Biochemist: Which surface of the target, 5-hydroxyisourate hydrolase, does this nanobody cover?

Structural biologist: Mostly loops: a hydrophobic stretch near the start of the chain, and a later one mixing greasy and polar side chains. All structures and outcomes here are computed predictions, not laboratory measurements.

Biochemist: The target sequence is MLFKMFGSQMISLLLLIPLTTWSASVPMVSISSHVLDTTIGKPAEGVMIVSHLLEGKIWKEIGTTFTGKDGRVKSVSPQFLLRNGTYKLFFDVESYFNKTGVESFYPYVEVVFKVNEPVHYHIPLTVTPYSYSTYRGS

The starting nanobody is QVQLQESGGGLVEAGGSLRLSCLGSGLTDDFASAGWFRQAPGKEREFVASIIIKTGKTNYADSVKGRFTISRDNAKNTVYLQMSSLKPEDTAVYYCAGQLEDGDGVWGQGTQVTVSS

The two are predicted to dock like this:
């Protein structure tokens, strides 16, 4: 009948769990893009995307990226801490089409959009030499 | 999980100065950028300042330009916000924030700054 009491004291020490859950879980703003060449029905690789944030009346360049083999960029500004504001993506579609001798009606395409929540924004572009479309994707 | 810890908040008179610190394990190795946001009662969290970890290039909100300076000490895994010429409208909870190289974001817990008139 000795030593029945050792097990109950171990339970009291389990209440000293460190509070590792107090780090913020609120997402930050993130912006991705995807370029589809709808003349050939394939992702557009190597498209230069220059991202900007509006400060007052001036567009501040915040990043330069190139679409990968899948036509995507995970972040249009991987070295810039994003926040709420008005953004512009500049797409150098002319250089892309020039690689295969295709003349583009567009020297570039720009897409301007608002960011007002700390969530992910996907800004796809479909493009031909004579047309483009964009929408807020997911 | 990467964690950011702020310190240096407190009560200060208008026109005064404070320095906030943000310590994060792996801040210099895993983060592309870091910065500060603030949230006053009843307002949305707003951007204050940021720094690109590798280059030291800085960015500021218009409301703090010329009064606040962000800096980093890569050896200490620390980012600083030097605040001067403080105004009552600077009263807020200040959050350290970081963007990892993969684009994911991390918040600190916040530190209260109160500027009395």
């Amino acid at each position: 009948m000795l030593f029945k009491m050792f097990g109950s004291q171990m339970i009291s020490l389990l209440l000293l769990i460190p509070l590792t859950t107090w780090s913020a879980s609120v997402p930050m703003v993130s912006i991705s893009s995807h370029v589809l060449d709808t003349t050939i029905g394939k992702p557009a690789e190597g498209v230069m995307i220059v991202s900007h944030l509006l400060e007052g009346k001036i567009w501040k360049e915040i990043g330069t990226t190139f679409t990968g083999k899948d036509g995507r960029v995970k972040s249009v500004s991987p070295q810039f801490l994003l926040r709420n504001g008005t953004y512009k993506l500049f797409f150098d579609v002319e250089s892309y089409f020039n690689k295969t001798g295709v003349e583009s009606f567009y020297p570039y395409v720009e897409v301007v959009f608002k960011v007002n929540e700390p969530v992910h924004y996907h800004i796809p572009l479909t493009v031909t030499p004579y047309s483009y479309s964009t929408y807020r994707g997911s | 999980q990467v964690q950011l810890q702020e310190s240096g908040g407190g009560l200060v008179e208008a026109g005064g100065s404070l320095r906030l610190s943000c310590l994060g394990s792996g801040l210099t190795d895993d983060f592309a950028s870091a910065g500060w946001f603030r949230q006053a009662p009843g307002k949305e969290r707003e951007f204050v300042a940021s720094i690109i970890i590798k280059t030291g290039k800085t960015n500021y909100a218009d409301s703090v330009k010329g009064r606040f300076t962000i800096s980093r000490d890569n050896a200490k895994n620390t980012v600083y916000l030097q605040m001067s010429s403080l105004k009552p409208e600077d009263t807020a909870v200040y959050y350290c924030a970081g963007q990892l190289e993969d684009g994911d974001g991390v918040w600190g817990q916040g530190t209260q700054v109160t500027v009395s008139s």

Numbering sequentially along each chain, without an antibody scheme, what touches what?

Structural biologist: The target's Leu81 lies against binder Phe37 and Ser50, its Gln79 against Ala32 and Ile52, its Phe80 against Asn59, and its Arg83 against Phe47. Target Met28 meets binder Ala97 and Trp107. Binder Gln99 and Trp107 also hydrogen-bond to the target's backbone.

Biochemist: The mutations are all in the binder, each made on the running best. What about serine 33 to methionine in CDR1, with glycine 105 to tyrosine in CDR3?

Structural biologist: That mutant is predicted to be severely damaging. Ser33 only grazes target Gln79, Phe80 and Leu81, and Gly105 grazes Met28. With the larger residues, no reliable binding pose emerges. Crowding is plausible, but either mutation could be responsible.

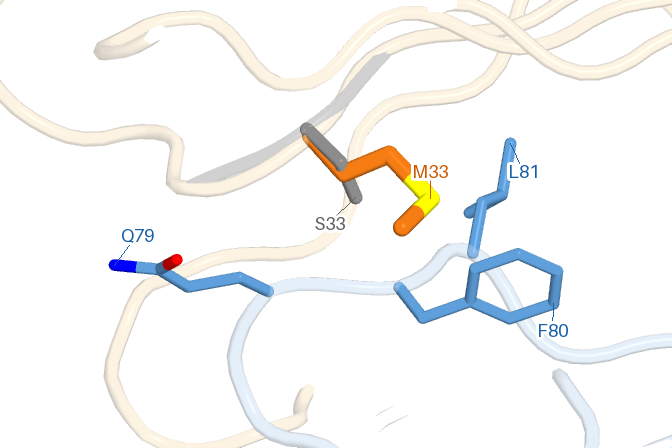
Serine 33 to methionine, laid onto the earlier pose by Gln79, Phe80 and Leu81, with the old side chain gray, the new orange and target residues blue. These views use one predicted model apiece and draw its polar contacts as dashes; a bond that most other predictions lack is treated as absent in the text.

Biochemist: And alanine 32 to tyrosine, in CDR1?

Structural biologist: It comes out far behind in the prediction. Alanine rests against target Gln79, whereas tyrosine leaves no credible pose. A space suited to a methyl group probably cannot hold a ring.

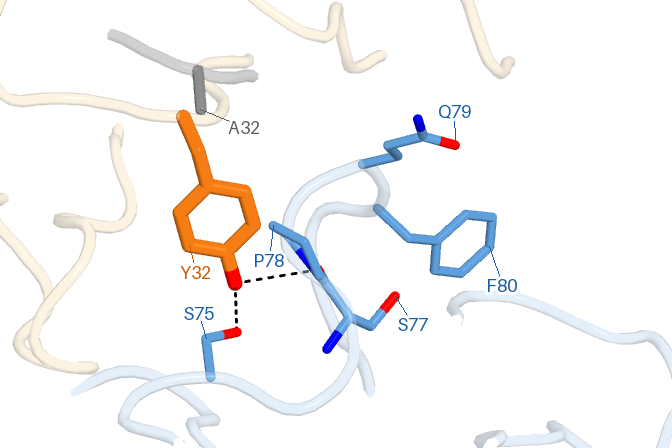
Alanine 32 to tyrosine, with target Ser77, Pro78, Gln79 and Phe80.

Biochemist: How does serine 33 to proline fare?

Structural biologist: It is predicted to be tolerated, about level with the start, which remains the running best. Proline settles against target Gln79, Phe80 and Leu81, but binder Ala32 loses Gln79. Binder Gln99 trades backbone hydrogen bonds at target Ser77 and Pro78 for Val29, and now touches Met28. Gains and losses seem to cancel.

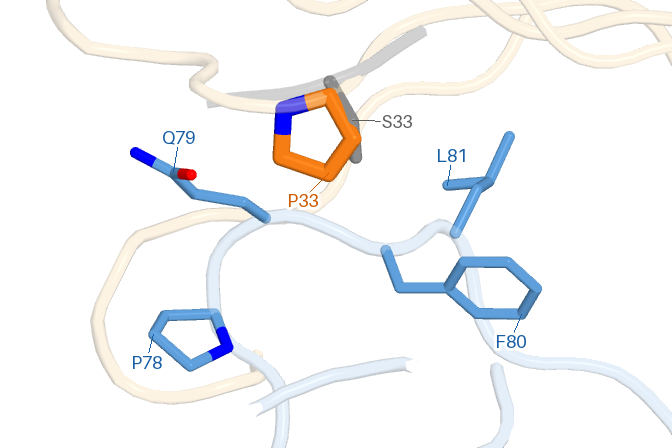
Serine 33 to proline, beside target Gln79, Phe80 and Leu81.

Biochemist: What of serine 33 to leucine, with isoleucine 52 to valine in CDR2?

Structural biologist: The pair is predicted to be advantageous and becomes the running best. Leucine nestles against target Gln79, Phe80 and Leu81, while valine keeps isoleucine's contact with Gln79. Binder Ala32 and Gln99 change partners as they do with proline, and binder Glu44 hydrogen-bonds to target Asn84. Hydrophobic packing at 33 may help, though the credit cannot be divided.

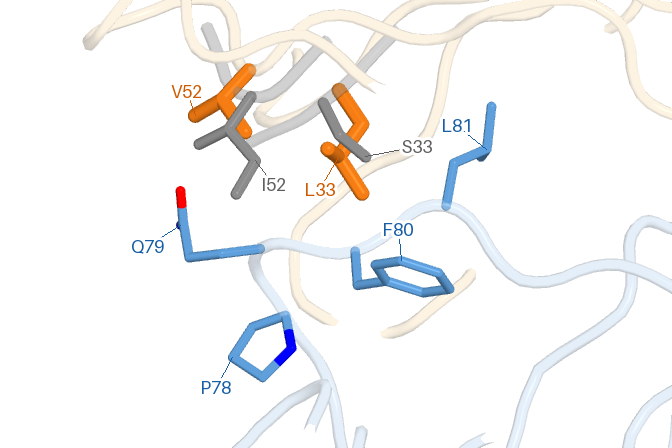
Serine 33 to leucine and isoleucine 52 to valine, with target Pro78 through Leu81.

Biochemist: Take asparagine 59 to glutamine in CDR2, plus glycine 103 to asparagine in CDR3.

Structural biologist: Together they come out far behind in the prediction. In the running best, Asn59 hydrogen-bonds to target Arg83, and Gly103 brushes Ser30 and Ser75. The mutant has no dependable pose. A longer amide might miss the arginine, or the loop might need its glycine.

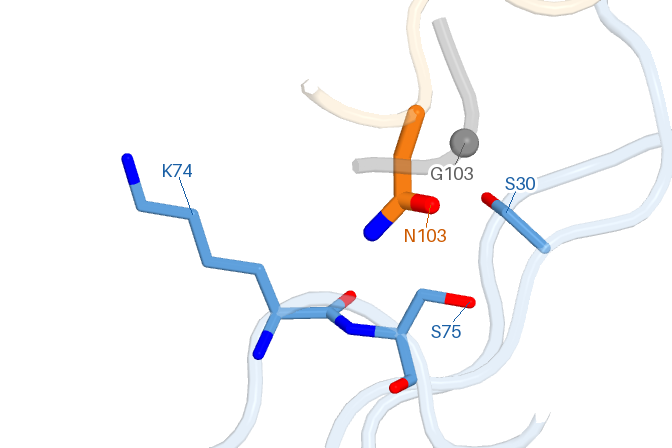
Glycine 103 to asparagine, laid onto the earlier pose near target Ser30, Lys74 and Ser75.

Biochemist: And glutamate 101 to aspartate with aspartate 102 to glutamine, both in CDR3?

Structural biologist: This is predicted to be damaging. Glu101 lies against target Pro78, but the shorter aspartate finds no lasting partner. Position 102 leaves target Lys74 for Ser30 and Ser75, hydrogen-bonding to the latter. The pose shifts, binder Gln99 loses its bond to target Val29, and binder Asp62 nears the like-charged target Glu55. Those costs apparently outweigh the new bond.

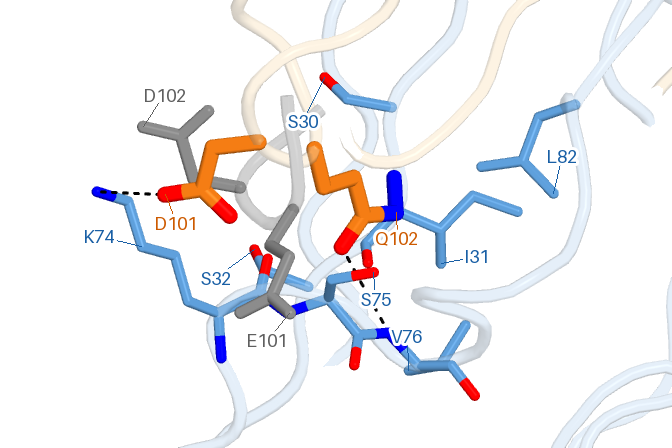
Glutamate 101 to aspartate and aspartate 102 to glutamine, with the old binder laid onto the new pose by target Ser30, Lys74 and Ser75.

Biochemist: What does glutamine 99 to threonine do, also in CDR3?

Structural biologist: It is predicted to be highly damaging. Glutamine touches target Met28 and Leu81 and hydrogen-bonds to the Val29 backbone, linking both loops. Threonine is probably too short for that, and no convincing pose remains.

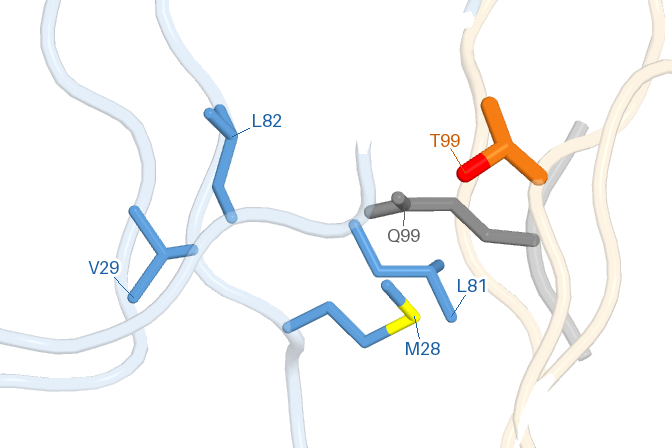
Glutamine 99 to threonine, among target Met28, Val29, Leu81 and Leu82.

Biochemist: How about glycine 35 to asparagine in CDR1, with glutamate 101 to isoleucine?

Structural biologist: The prediction puts this mutant far behind. Gly35 skims target Leu81 and Glu101 meets Pro78, but the mutant finds no settled pose. Added bulk at 35 or lost charge at 101 could each explain it.

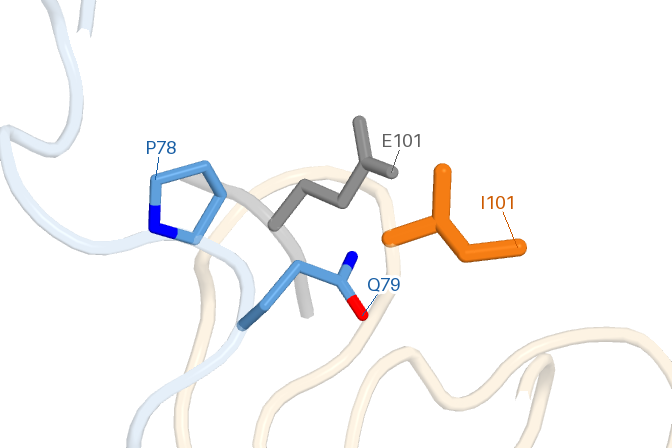
Glutamate 101 to isoleucine, laid onto the earlier pose by target Pro78 and Gln79.

Biochemist: And glycine 105 to asparagine?

Structural biologist: That is predicted to be very damaging. The glycine's light touch on target Met28 gives way to no reliable pose at all. Space may be tight, or the loop may need a backbone shape that glycine adopts most easily.

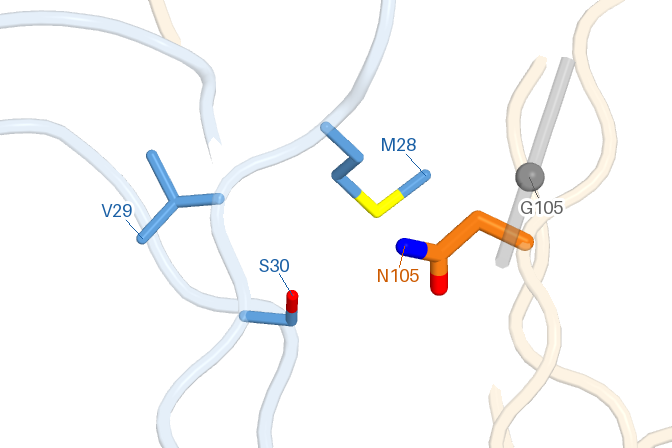
Glycine 105 to asparagine, near target Met28, Val29 and Ser30.

Biochemist: What happens with leucine 33 to tyrosine and, in CDR3, glycine 98 to tyrosine?

Structural biologist: They come out far behind in the prediction. Leu33 fits against target Gln79, Phe80 and Leu81, and Gly98 just reaches Met28. With both rings, the binder cannot be placed with confidence. One may be too bulky, but this mutant cannot say which.

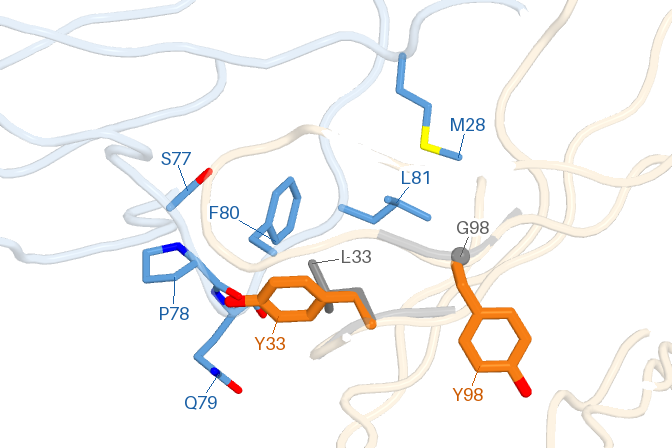
Leucine 33 to tyrosine and glycine 98 to tyrosine, laid onto the earlier pose with target Met28 and Gln79 through Leu81.

Biochemist: What about asparagine 59 to phenylalanine?

Structural biologist: It is predicted to be strongly damaging. Phenylalanine cannot make asparagine's hydrogen bond to target Arg83, and no trustworthy pose results. The site seems to prefer something small and polar.

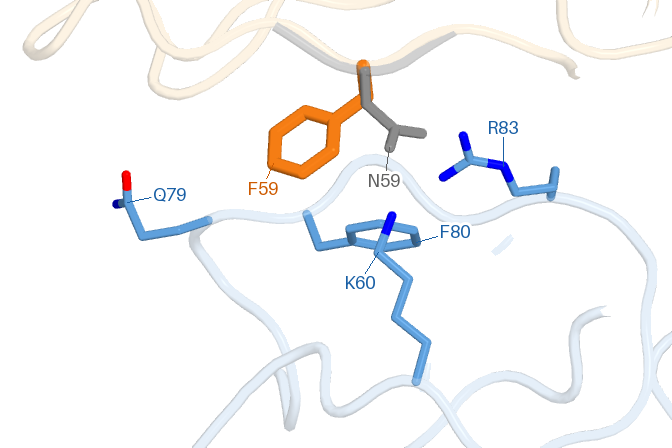
Asparagine 59 to phenylalanine, laid onto the earlier pose by target Lys60, Phe80 and Arg83.

Biochemist: And leucine 33 to valine?

Structural biologist: Valine comes out ahead in the prediction, giving a new running best. It keeps leucine's contacts with target Gln79, Phe80 and Leu81, while binder Glu101 loses Pro78. The contacts don't explain the gain; perhaps the smaller side chain fits with less strain.

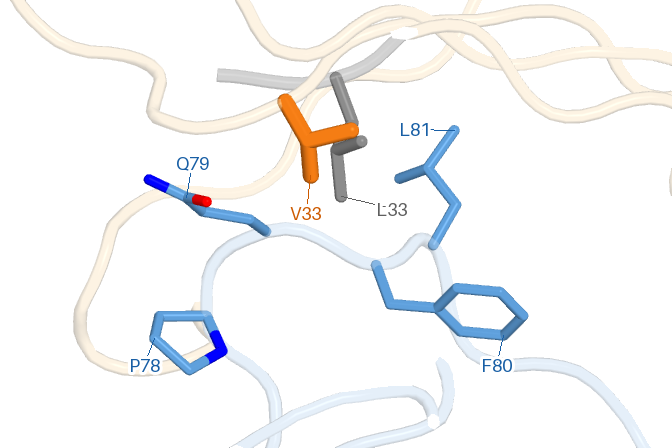
Leucine 33 to valine, with target Gln79, Phe80 and Leu81.

Biochemist: How does valine 33 to histidine compare?

Structural biologist: It falls far behind in the prediction. Valine's fit against target Gln79, Phe80 and Leu81 is replaced by no dependable pose. A polar ring is probably too wide for this largely greasy spot.

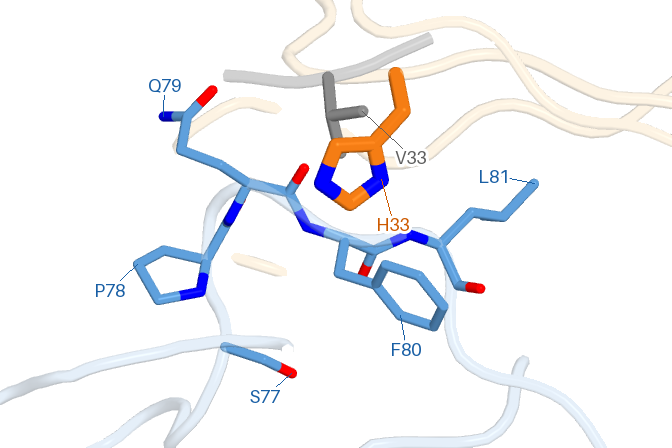
Valine 33 to histidine, beside target Ser77 through Leu81.

Biochemist: What of glycine 35 to methionine?

Structural biologist: That is predicted to be severely damaging. Glycine lightly touches target Leu81, and methionine yields no credible pose. Since the mutant containing Asn35 also fares badly, I suspect that Leu81 needs the room glycine leaves.

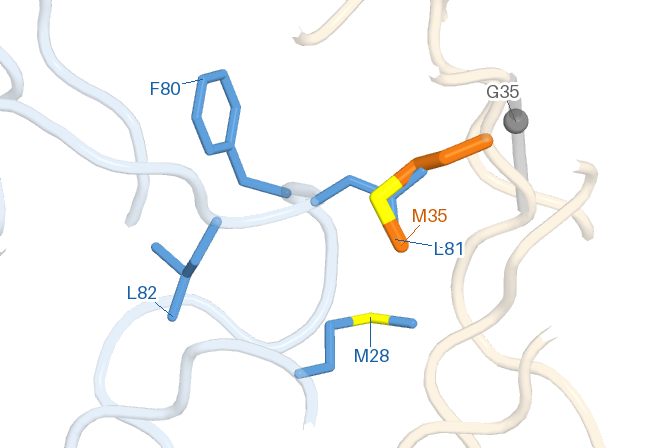
Glycine 35 to methionine, laid onto the earlier pose near target Met28, Leu81 and Leu82.

Biochemist: And valine 33 to tyrosine with glycine 103 to leucine?

Structural biologist: This pair comes out far behind in the prediction. Val33 sits against target Gln79, Phe80 and Leu81, and Gly103 skims Ser30 and Ser75. Enlarging both leaves no convincing pose. The histidine result makes the ring suspect, although leucine may contribute.

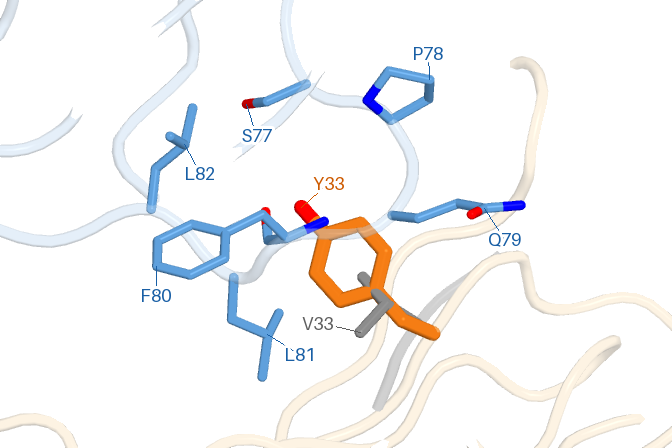
Valine 33 to tyrosine, laid onto the earlier pose by target Gln79, Phe80 and Leu81.

Biochemist: What about glycine 105 to serine?

Structural biologist: It is predicted to be damaging. Serine presses on target Met28, which glycine only brushes, and binder Asp102 gains a backbone hydrogen bond to target Lys74. Added contacts don't explain a setback. As with asparagine, giving up glycine may strain the loop.

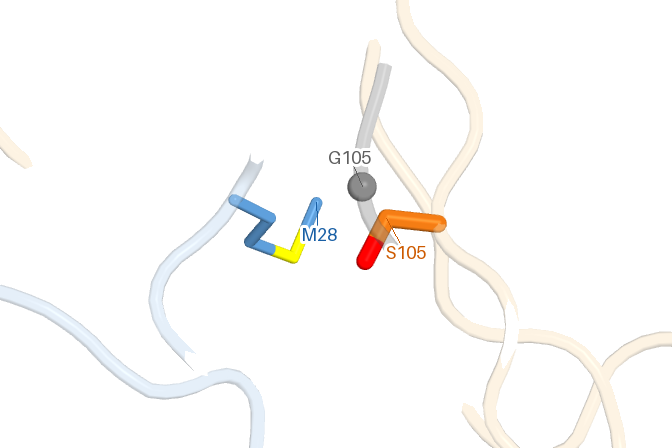
Glycine 105 to serine, next to target Met28.

Biochemist: And glycine 98 to tyrosine alone?

Structural biologist: It is predicted to be advantageous and becomes the running best. Glycine grazes target Met28 and Leu81, tyrosine only Met28, so the benefit looks indirect, perhaps from shaping CDR3. Binder Gln99 gains a hydrogen bond to the target's Leu82 backbone, binder Phe37 reaches Arg83, and Glu101 regains Pro78, though Val33 loses Gln79. This points to Tyr33 as the likelier problem in the double-tyrosine mutant.

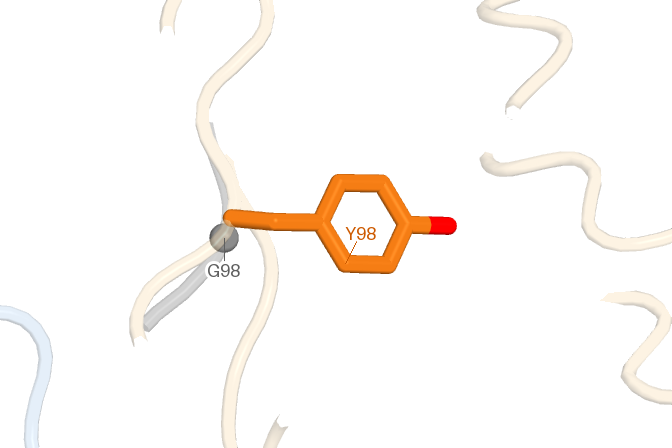
Glycine 98 to tyrosine, with no target residue close enough to be drawn.

Biochemist: What about threonine 55 to serine with asparagine 59 to aspartate, both in CDR2?

Structural biologist: The pair comes out ahead in the prediction and is carried forward. Binder position 55 has no lasting target contact either way. At 59, the hydrogen bond to target Arg83 becomes salt bridges with Arg83 and Lys60, despite the like-charged target Glu55 nearby. Aspartate adds charge at asparagine's size, making it the likely contributor, but it is never tested alone.

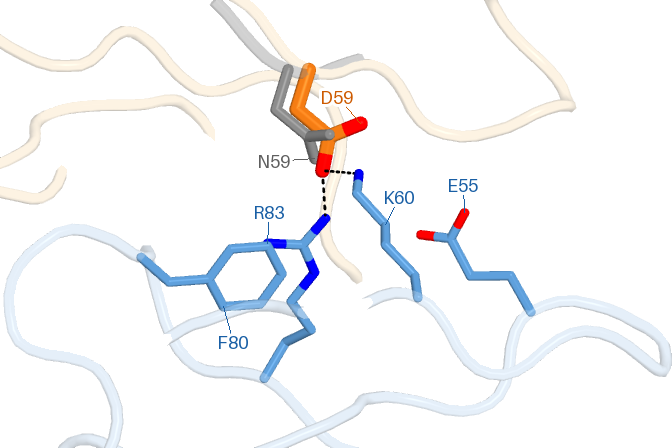
Asparagine 59 to aspartate, with target Glu55, Lys60, Phe80 and Arg83.

Biochemist: Which design is best overall?

Structural biologist: That one, far ahead of the start in the prediction, with a confidently modelled interface. It carries Val33, Val52, Ser55, Asp59 and Tyr98, and reads QVQLQESGGGLVEAGGSLRLSCLGSGLTDDFAVAGWFRQAPGKEREFVASIVIKSGKTDYADSVKGRFTISRDNAKNTVYLQMSSLKPEDTAVYYCAYQLEDGDGVWGQGTQVTVSS

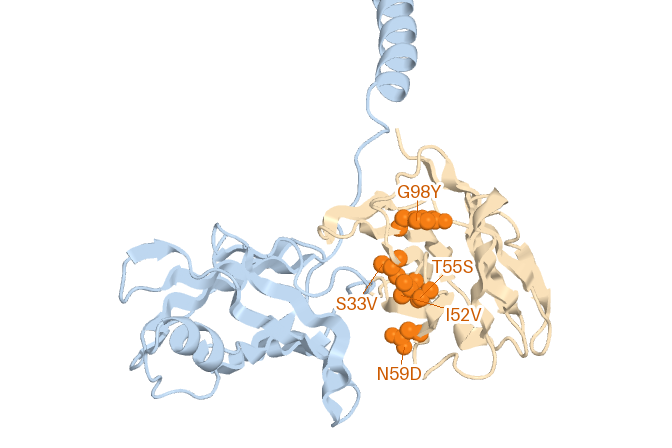
The final complex, with the target pale blue, the binder pale orange and side chains that differ from the start as orange spheres.

Biochemist: So what does this target want from a binder?

Structural biologist: The predictions favor surrounding target Leu81 with binder Val33, Phe37, Phe47 and Ser50, with both phenylalanines also meeting Arg83. They favor a long polar side chain at 99, where glutamine bonds to the target's Val29 and Leu82 backbone, and Trp107 against target Val26 and Met28. A short acid at 59 appears to suit target Lys60 and Arg83, Glu101 and Asp102 cover target Pro78 and Lys74, and tyrosine at 98 seems to help indirectly.

They favor keeping 33 compact and hydrophobic, and disfavor aromatic rings at 32, 33 and 59, a shorter side chain at 99, and replacing the glycines at 35 and 105. Gly103 is probably best kept too, although it only ever changes alongside another mutation.